Mutations in a nanobody designed against a pentatricopeptide repeat protein

The target is a pentatricopeptide repeat-containing protein from Acer, possibly a single domain of it: MKARGLRPCLQIYNSIIHGYSRNGKFDEALLFLEEMKEINLARHTDTYGGLIQAYGKHKMYDEISTCLKNMKLGGCSPNYITYNLLIREFARGGLLERMERLQKSMLLKRMHLQSSTTCLPCSRFT

The starting nanobody, numbered sequentially along its chain, is: QVQLVESGGGLVQAEGSLRLSCLVSGDIDSIDVAGWYRQAPGKQREFVARIFRSGRIDYADSVRGRFTISKDNSKKTLYLQMGSLQPEDTAVYYCRLLGYIVYWGQGTQVTVSS

Computed backbone of the complex, before any changes:
């Protein structure tokens, strides 16, 4: 992905990572995430959001938990968009205990969420 | 704090075998990719083998068929079984993990005499 005399930017890395992730090619996405971390080019919040959504679509819920843990440890604070994606994916997977723990955690952190009786798909938000 | 301790290096004759170990202190379940790199004198560090959380394994072409990477989650240890060793395999071998950051071990010397 290197052009002559140019360095890849965050937008290029995010596009590549999200493209592989949407197609279920998570190993490839992780190699580009590794490259981002090696060169300290990381604004990781949007990167991790795309991974979380893709993992949920593929019913890979343990990988979502690892992703969130690594996000926090790497200094990327999850935001309200991140938590809404997590709640949606856990609800779709029937993981009600994990979903309820996230909702409680969001309330304790005083995050402002849309109080909706429907959890809208992420696709409407984009 | 995650720490990596490599062992198993040493001197071996050509066509010999060695098994490298990398003991991980810390939470290995947060690791997305684990692997081995090597650096020969005067050369840049190069990829040898990696194993993904998915179980997929990649090898460098120069070691495919001769080296086997594996892990034991209960022992928090990454292994590299090296067979049919040749003098060009002489290098310092490094354990590398992708977690929330990239972690490197201190390295272990492998020397293959002809």
């Amino acid at each position: 992905m290197k052009a002559r005399g140019l360095r890849p930017c965050l937008q290029i890395y995010n596009s590549i990572i999200h493209g592989y992730s949407r197609n279920g090619k998570f190993d490839e996405a992780l190699l580009f995430l590794e490259e981002m971390k090696e060169i300290n080019l990381a604004r990781h919040t949007d990167t991790y959001g795309g991974l979380i959504q893709a993992y949920g679509k593929h019913k890979m819920y343990d990988e979502i938990s690892t992703c969130l843990k690594n996000m926090k440890l790497g200094g990327c604070s999850p935001n309200y968009i991140t938590y809404n994606l997590l709640i949606r994916e856990f609800a779709r997977g029937g993981l009600l205990e994990r979903m309820e723990r996230l909702q409680k955690s969001m309330l304790l952190k005083r995050m402002h969420l849309q109080s909706s009786t429907t959890c809208l798909p992420c696709s409407r938000f984009t | 704090q995650v720490q990596l301790v490599e062992s198993g290096g040493g001197l071996v004759q050509a066509e010999g075998s060695l098994r490298l170990s990398c003991l991980v202190s810390g939470d290995i379940d947060s690791i997305d990719v684990a692997g081995w790199y090597r650096q020969a004198p005067g050369k840049q560090r190069e990829f040898v083998a990696r194993i993904f959380r998915s179980g997929r394994i990649d090898y460098a072409d120069s070691v495919r068929g001769r080296f086997t990477i594996s892990k034991d989650n209960s022992k928090k240890t990454l292994y590299l079984q090296m067979g049919s060793l040749q003098p060009e395999d002489t290098a310092v071998y490094y354990c590398r993990l992708l977690g929330y950051i990239v972690y490197w071990g201190q390295g272990t010397q492998v020397t293959v005499s002809s």

All structures and effects described here come from computational prediction, and none has been measured.

The first candidate changes S to H at position 30 in CDR1 and V to F at position 102 in CDR3. The backbone of S30 hydrogen-bonds to target N70, while V102 grazes target E34, K37 and E38. Predicted affinity decreases sharply, and the model cannot place the nanobody reliably. Either larger ring might crowd its site.

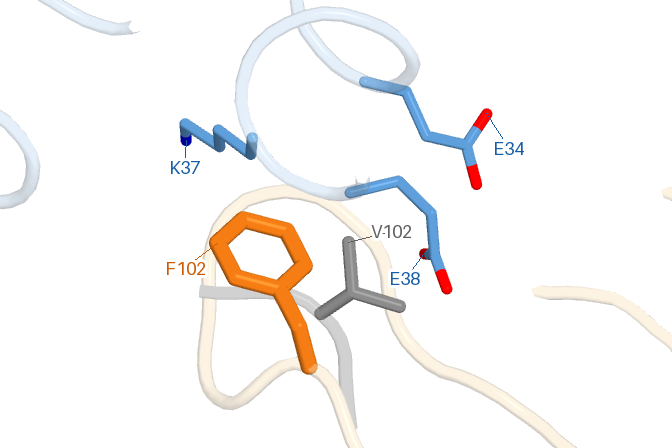
V to F at position 102, overlaid on the earlier pose near target E34, K37 and E38, with the old side chain gray, the new one orange and target residues blue. Each close-up shows one of several predicted models, with close polar atoms joined by dashes; only those that persist from model to model count as bonds in the text.

The next candidate changes F to Y at position 52 in CDR2, where the ring rests against target D27 and L31, and L to I at position 98 in CDR3, which lies against target E34 and K37. The calculation strongly disfavors the pair and yields no dependable complex. Both substitutions are conservative, so one of these sites may be sensitive to an added hydroxyl or a shifted branch.

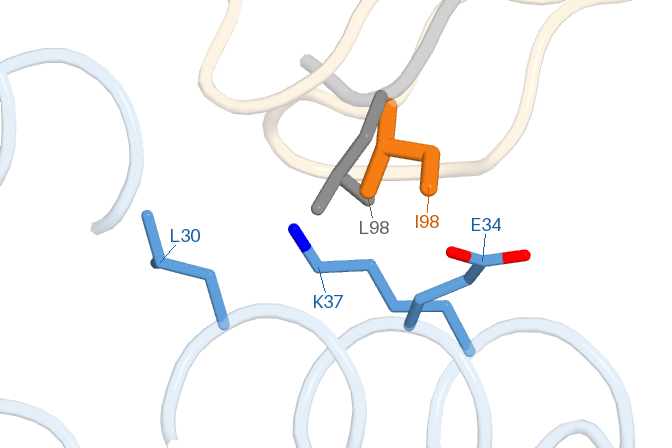
L to I at position 98, with target L30, E34 and K37.

Another pairs S to N at position 30, whose backbone bonds to target N70, with L to F at position 98, beside target E34 and K37. Predicted affinity is essentially unchanged. N30 adds a side-chain hydrogen bond to target N70 and touches K69, and F98 extends to target L33. The extra contacts bring no evident gain, and the starting design is kept.

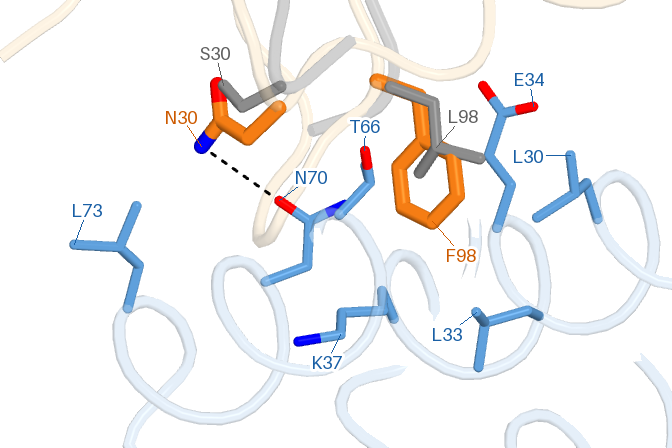
L to F at position 98 and S to N at position 30, with target residues including L33, E34, K37 and N70.

D to E at position 32 in CDR1 is then combined with Y to D at position 100 in CDR3. D32 touches target L30 and hydrogen-bonds to N70, and Y100 lies across target N70, L73 and G74. This candidate is more likely to bind, by the model, and becomes the best design so far. E32 keeps the old contacts and reaches target T66, while D100 touches target L73 and bonds to N70 through its backbone. Elsewhere, binder V33 meets target L30 and binder W104 hydrogen-bonds to target E38. The longer glutamate or the smaller residue at 100 may let the loops settle closer.

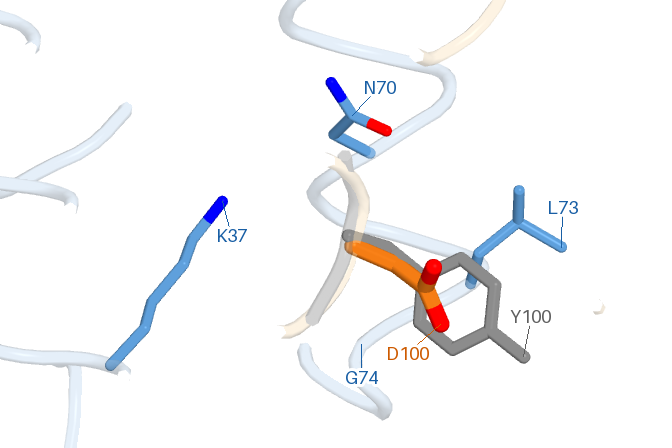
Y to D at position 100, with target K37, N70, L73 and G74.

On this new background, a candidate changes F to M at position 52 and L to I at position 98. F52 contacts target D27 and L31, and L98 now contacts target L30, E34 and K37. The predicted effect is strongly negative. M52 keeps the ring's partners, but I98 retains only target E34. Binder V33, V102 and W104 also lose their contacts with target L30, E34 and E38, respectively. Isoleucine branches close to the backbone and may fit this helix surface poorly, although methionine could share the blame.

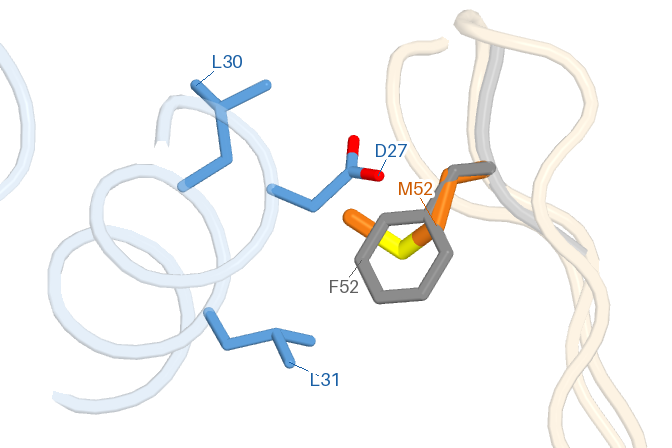
F to M at position 52, with target D27, L30 and L31.

Next come S to T at position 30, where the backbone bonds to target N70, and V to R at position 102, which now sits against target E34, K37 and E38. The pair is predicted to diminish binding greatly, leaving no credible bound arrangement. Arginine could in principle pair with the glutamates, but it may be too long or be repelled by target K37. Threonine's added methyl group is another possible cause.

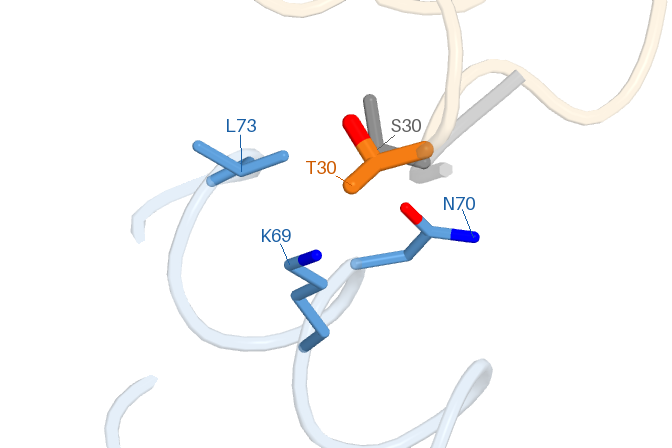
S to T at position 30, with target K69, N70 and L73.

The following candidate changes D to S at position 29 in CDR1 and R to L at position 96 in CDR3. D29 only brushes target T66 and K69, whereas R96 forms salt bridges with target E34 and E38. By the model, it is far less likely to bind, and its placement is uncertain. Leucine cannot balance those acidic side chains, which makes the loss of arginine a plausible cause.

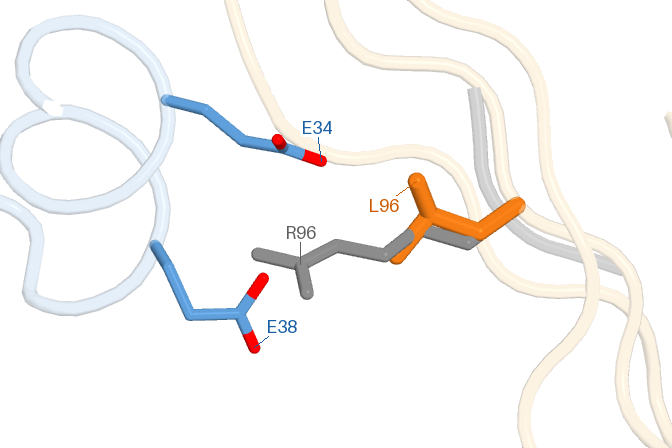
R to L at position 96, overlaid on the earlier pose with target E34 and E38.

S to N at position 30 is next paired with E to Y at position 32. Both original residues hydrogen-bond to target N70, and E32 also touches target L30 and T66. Predicted affinity falls steeply, with no reliable structure for the complex. Because asparagine was tolerated earlier, suspicion falls on tyrosine, which may be too bulky for a site that accepts aspartate and glutamate.

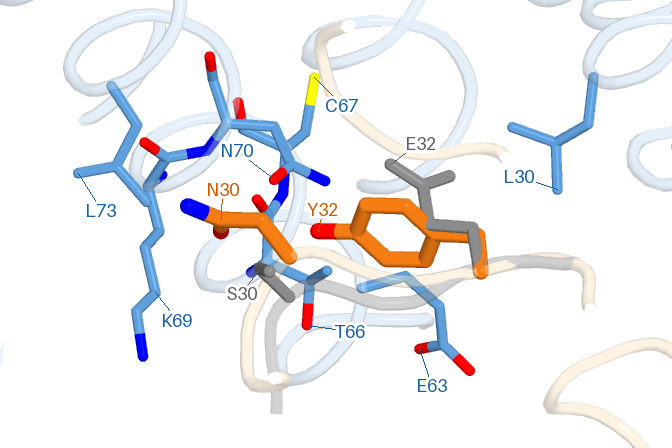
E to Y at position 32 and S to N at position 30, overlaid on the earlier pose with target residues including L30, T66, K69 and N70.

A further candidate changes L to H at position 98 and D to F at position 100. L98 contacts target L30, E34 and K37, while D100 touches target L73 and bonds through its backbone to N70. The calculation disfavors it by a wide margin. H98 hydrogen-bonds to target K37 but leaves L30, and F100 spreads over target N70, L73, G74 and F125. Meanwhile binder V33 loses target L30, and binder V102 loses target E34 and K37. The new contacts may come at the expense of the surrounding fit.

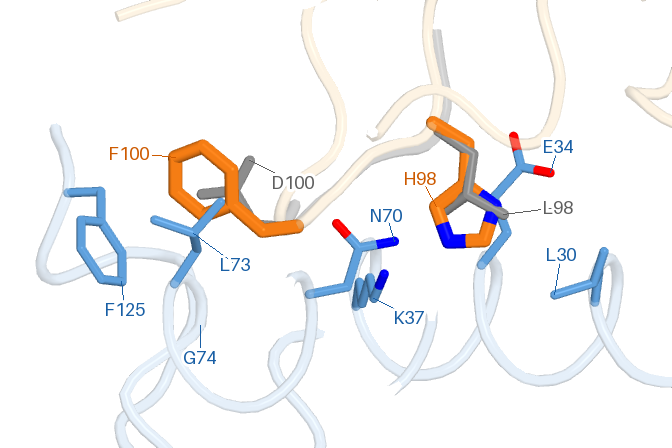
D to F at position 100 and L to H at position 98, with target residues including K37, N70, L73 and F125.

D to F at position 100, beside target N70 and L73, is also tried with L to A at position 98, beside target L30, E34 and K37. The predicted effect is large and negative, and the model finds no convincing way to dock the nanobody. Alanine probably leaves a gap against the helix, though the change at 100 may also contribute.

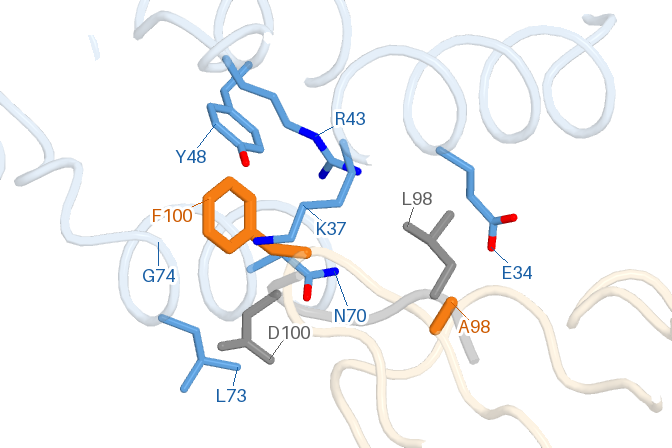
D to F at position 100 and L to A at position 98, with target residues including E34, K37, N70 and L73.

The next candidate combines S to N at position 30, whose backbone bonds to target N70, with I to M at position 101 in CDR3, which has only marginal contact with target K37. Predicted affinity increases, making this the best design so far. N30 keeps the backbone bond, adds a side-chain hydrogen bond to target N70, and lies against K69 and N70. M101 remains peripheral, and binder L98 loses target L30. The amide's extra bond is an attractive explanation, but it also appeared in an earlier candidate with no gain, so methionine or the changed background may matter.

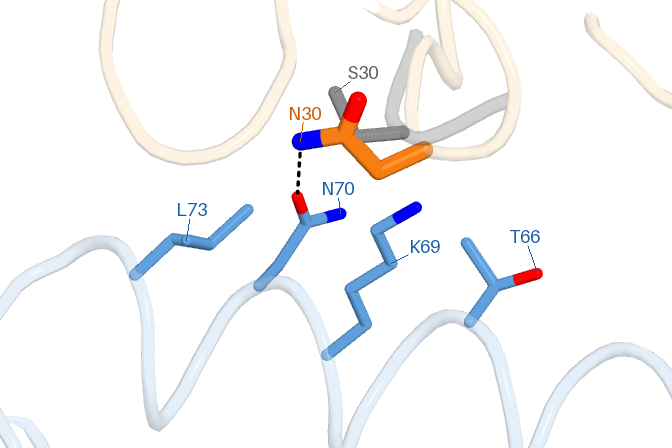
S to N at position 30, with target T66, K69, N70 and L73.

From there, D to S at position 29 is paired with S to T at position 54 in CDR2. D29 lies at the fringe of target T66 and K69, and S54 hydrogen-bonds to target D27. This candidate is less likely to bind, by the model. S29 gains a hydrogen bond to target K69, and T54 keeps its bond while adding nonpolar contact with target D27. These contacts do not explain the decline, although removing a negative charge near the lysine could play a part.

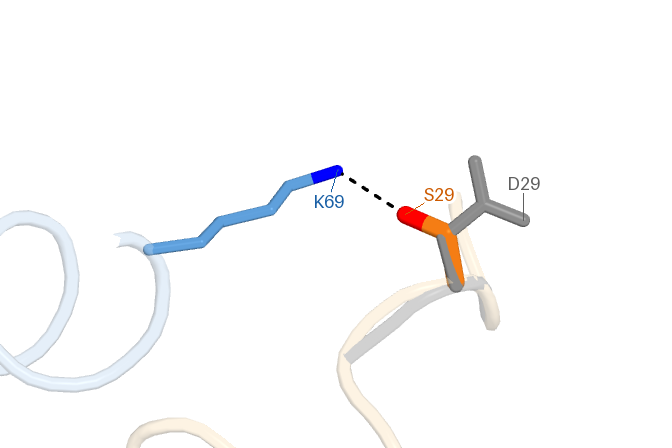
D to S at position 29, with target K69.

Another candidate makes the mutations D to Y at position 100 and V to Y at position 102. D100 contacts target N70 and L73, and V102 contacts target K37 and E38. Predicted affinity drops markedly, and no trustworthy complex emerges. The starting design accommodated Y100, so the ring at 102 may be the greater obstacle, consistent with the earlier phenylalanine there.

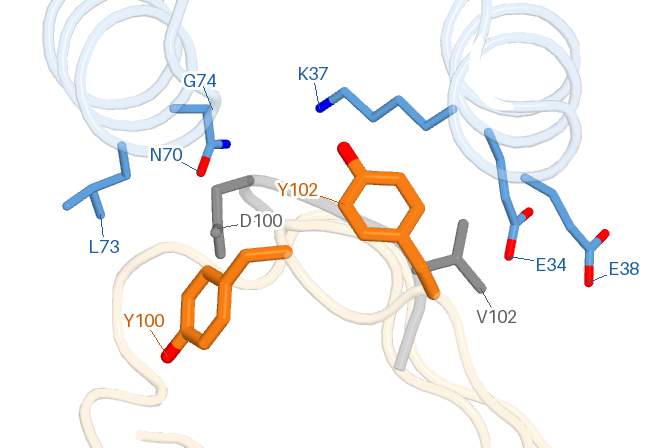
V to Y at position 102 and D to Y at position 100, overlaid on the earlier pose with target residues including K37, E38, N70 and L73.

L to F at position 98 is then combined with V to L at position 102. L98 lies against target E34 and K37, and V102 against target K37 and E38. The pair is predicted to boost binding and is carried into the best design so far. F98 contacts target L33 and E34, and L102 spans target E34, K37 and E38, although binder G99 loses its backbone hydrogen bond to target K37. Together, the larger nonpolar side chains probably cover the helix more fully, including the carbon stems of its charged residues.

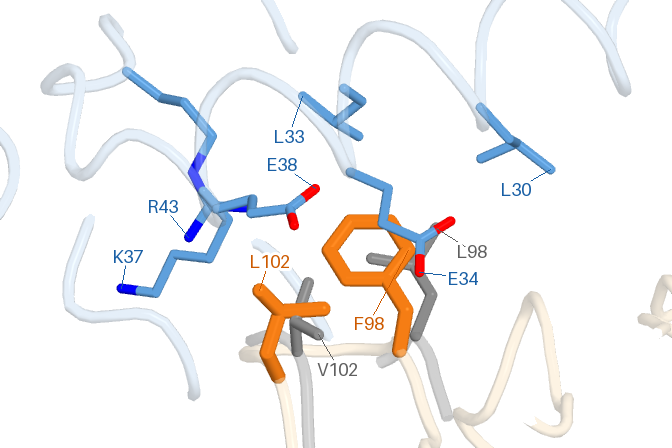
L to F at position 98 and V to L at position 102, with target residues including L33, E34, K37 and E38.

The next mutations are D to N at position 29 and D to I at position 100. D29 now forms a salt bridge with target K69, and D100 has backbone hydrogen bonds to target R43 and N70 while touching N70 and L73. The calculation heavily disfavors this candidate. N29 makes no stable contact, I100 still touches target N70 and L73 but lacks the backbone bonds, and binder N30 loses its hydrogen bonds to target N70. Removing these aspartates appears to loosen the polar network around target K69 and N70.

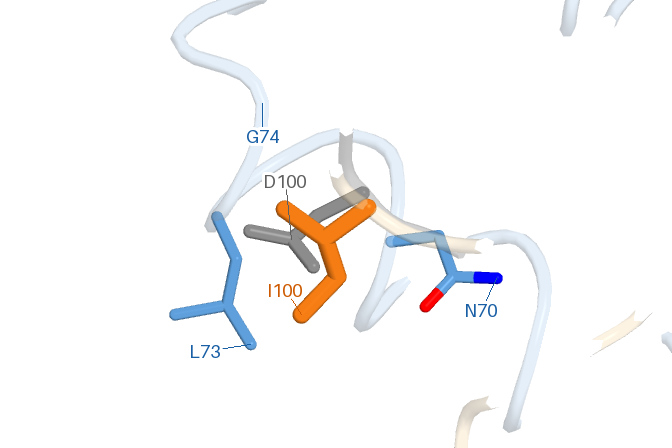
D to I at position 100, with target N70, L73 and G74.

D to S at position 29, the salt-bridge partner of target K69, is also paired with F to L at position 52, which rests on target D27 and L31. The candidate is much less likely to bind, by the model, and has no well-defined placement. Serine gives up the charge pair and leucine the flat aromatic face, and either loss could be responsible.

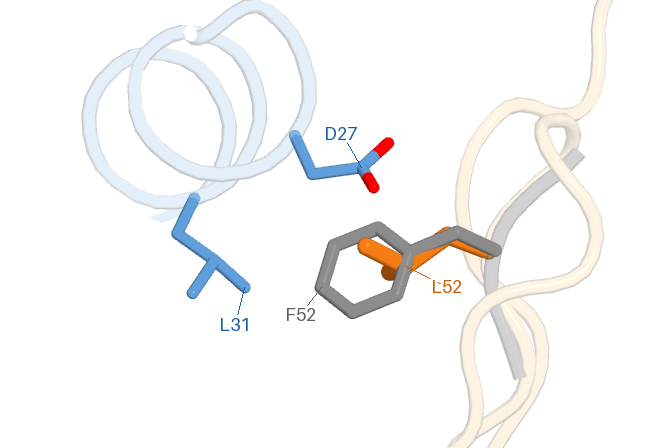
F to L at position 52, overlaid on the earlier pose with target D27 and L31.

The best design overall carries N30, E32, F98, D100, M101 and L102. Its modelled interface is confident, and its predicted affinity is far above that of the starting design: QVQLVESGGGLVQAEGSLRLSCLVSGDIDNIEVAGWYRQAPGKQREFVARIFRSGRIDYADSVRGRFTISKDNSKKTLYLQMGSLQPEDTAVYYCRLFGDMLYWGQGTQVTVSS

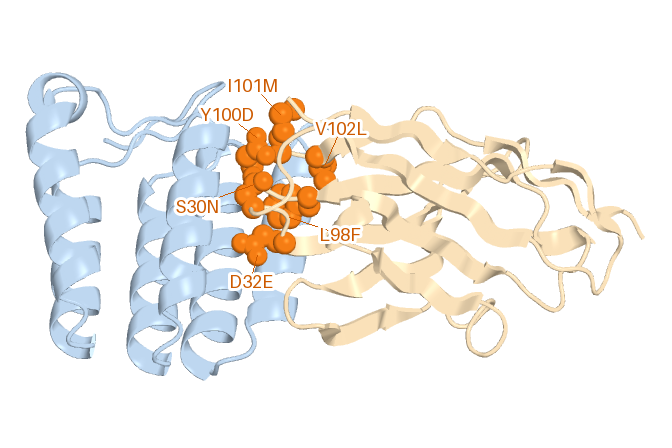
The final complex, with the target pale blue, the binder pale orange and side chains that differ from the start as orange spheres.

The predictions favor a binder that matches the charges on this largely helical surface. Binder R96 pairs with target E34 and E38, binder R56 with target E28, and binder D27 and D29 with target K69. Binder S54 hydrogen-bonds to target D27. Target N70 is a hub for hydrogen bonds, suited by an amide at binder position 30, glutamate at 32 and the backbone of aspartate at 100, which also bonds to target R43. Nonpolar coverage comes from binder F52 over target D27 and L31, F98 over target L33 and E34, and L102 along target E34, K37 and E38.

The calculations disfavor candidates that remove the binder's charge at 29 or 96, replace F52, or exchange D100 for a large hydrophobic or aromatic residue. They also argue against histidine or threonine at 30, tyrosine at 32, isoleucine, histidine or alanine at 98, and aromatic residues or arginine at 102. Because every candidate carries paired mutations, these preferences are inferences from combinations, and additional modelled contacts do not by themselves imply higher predicted affinity.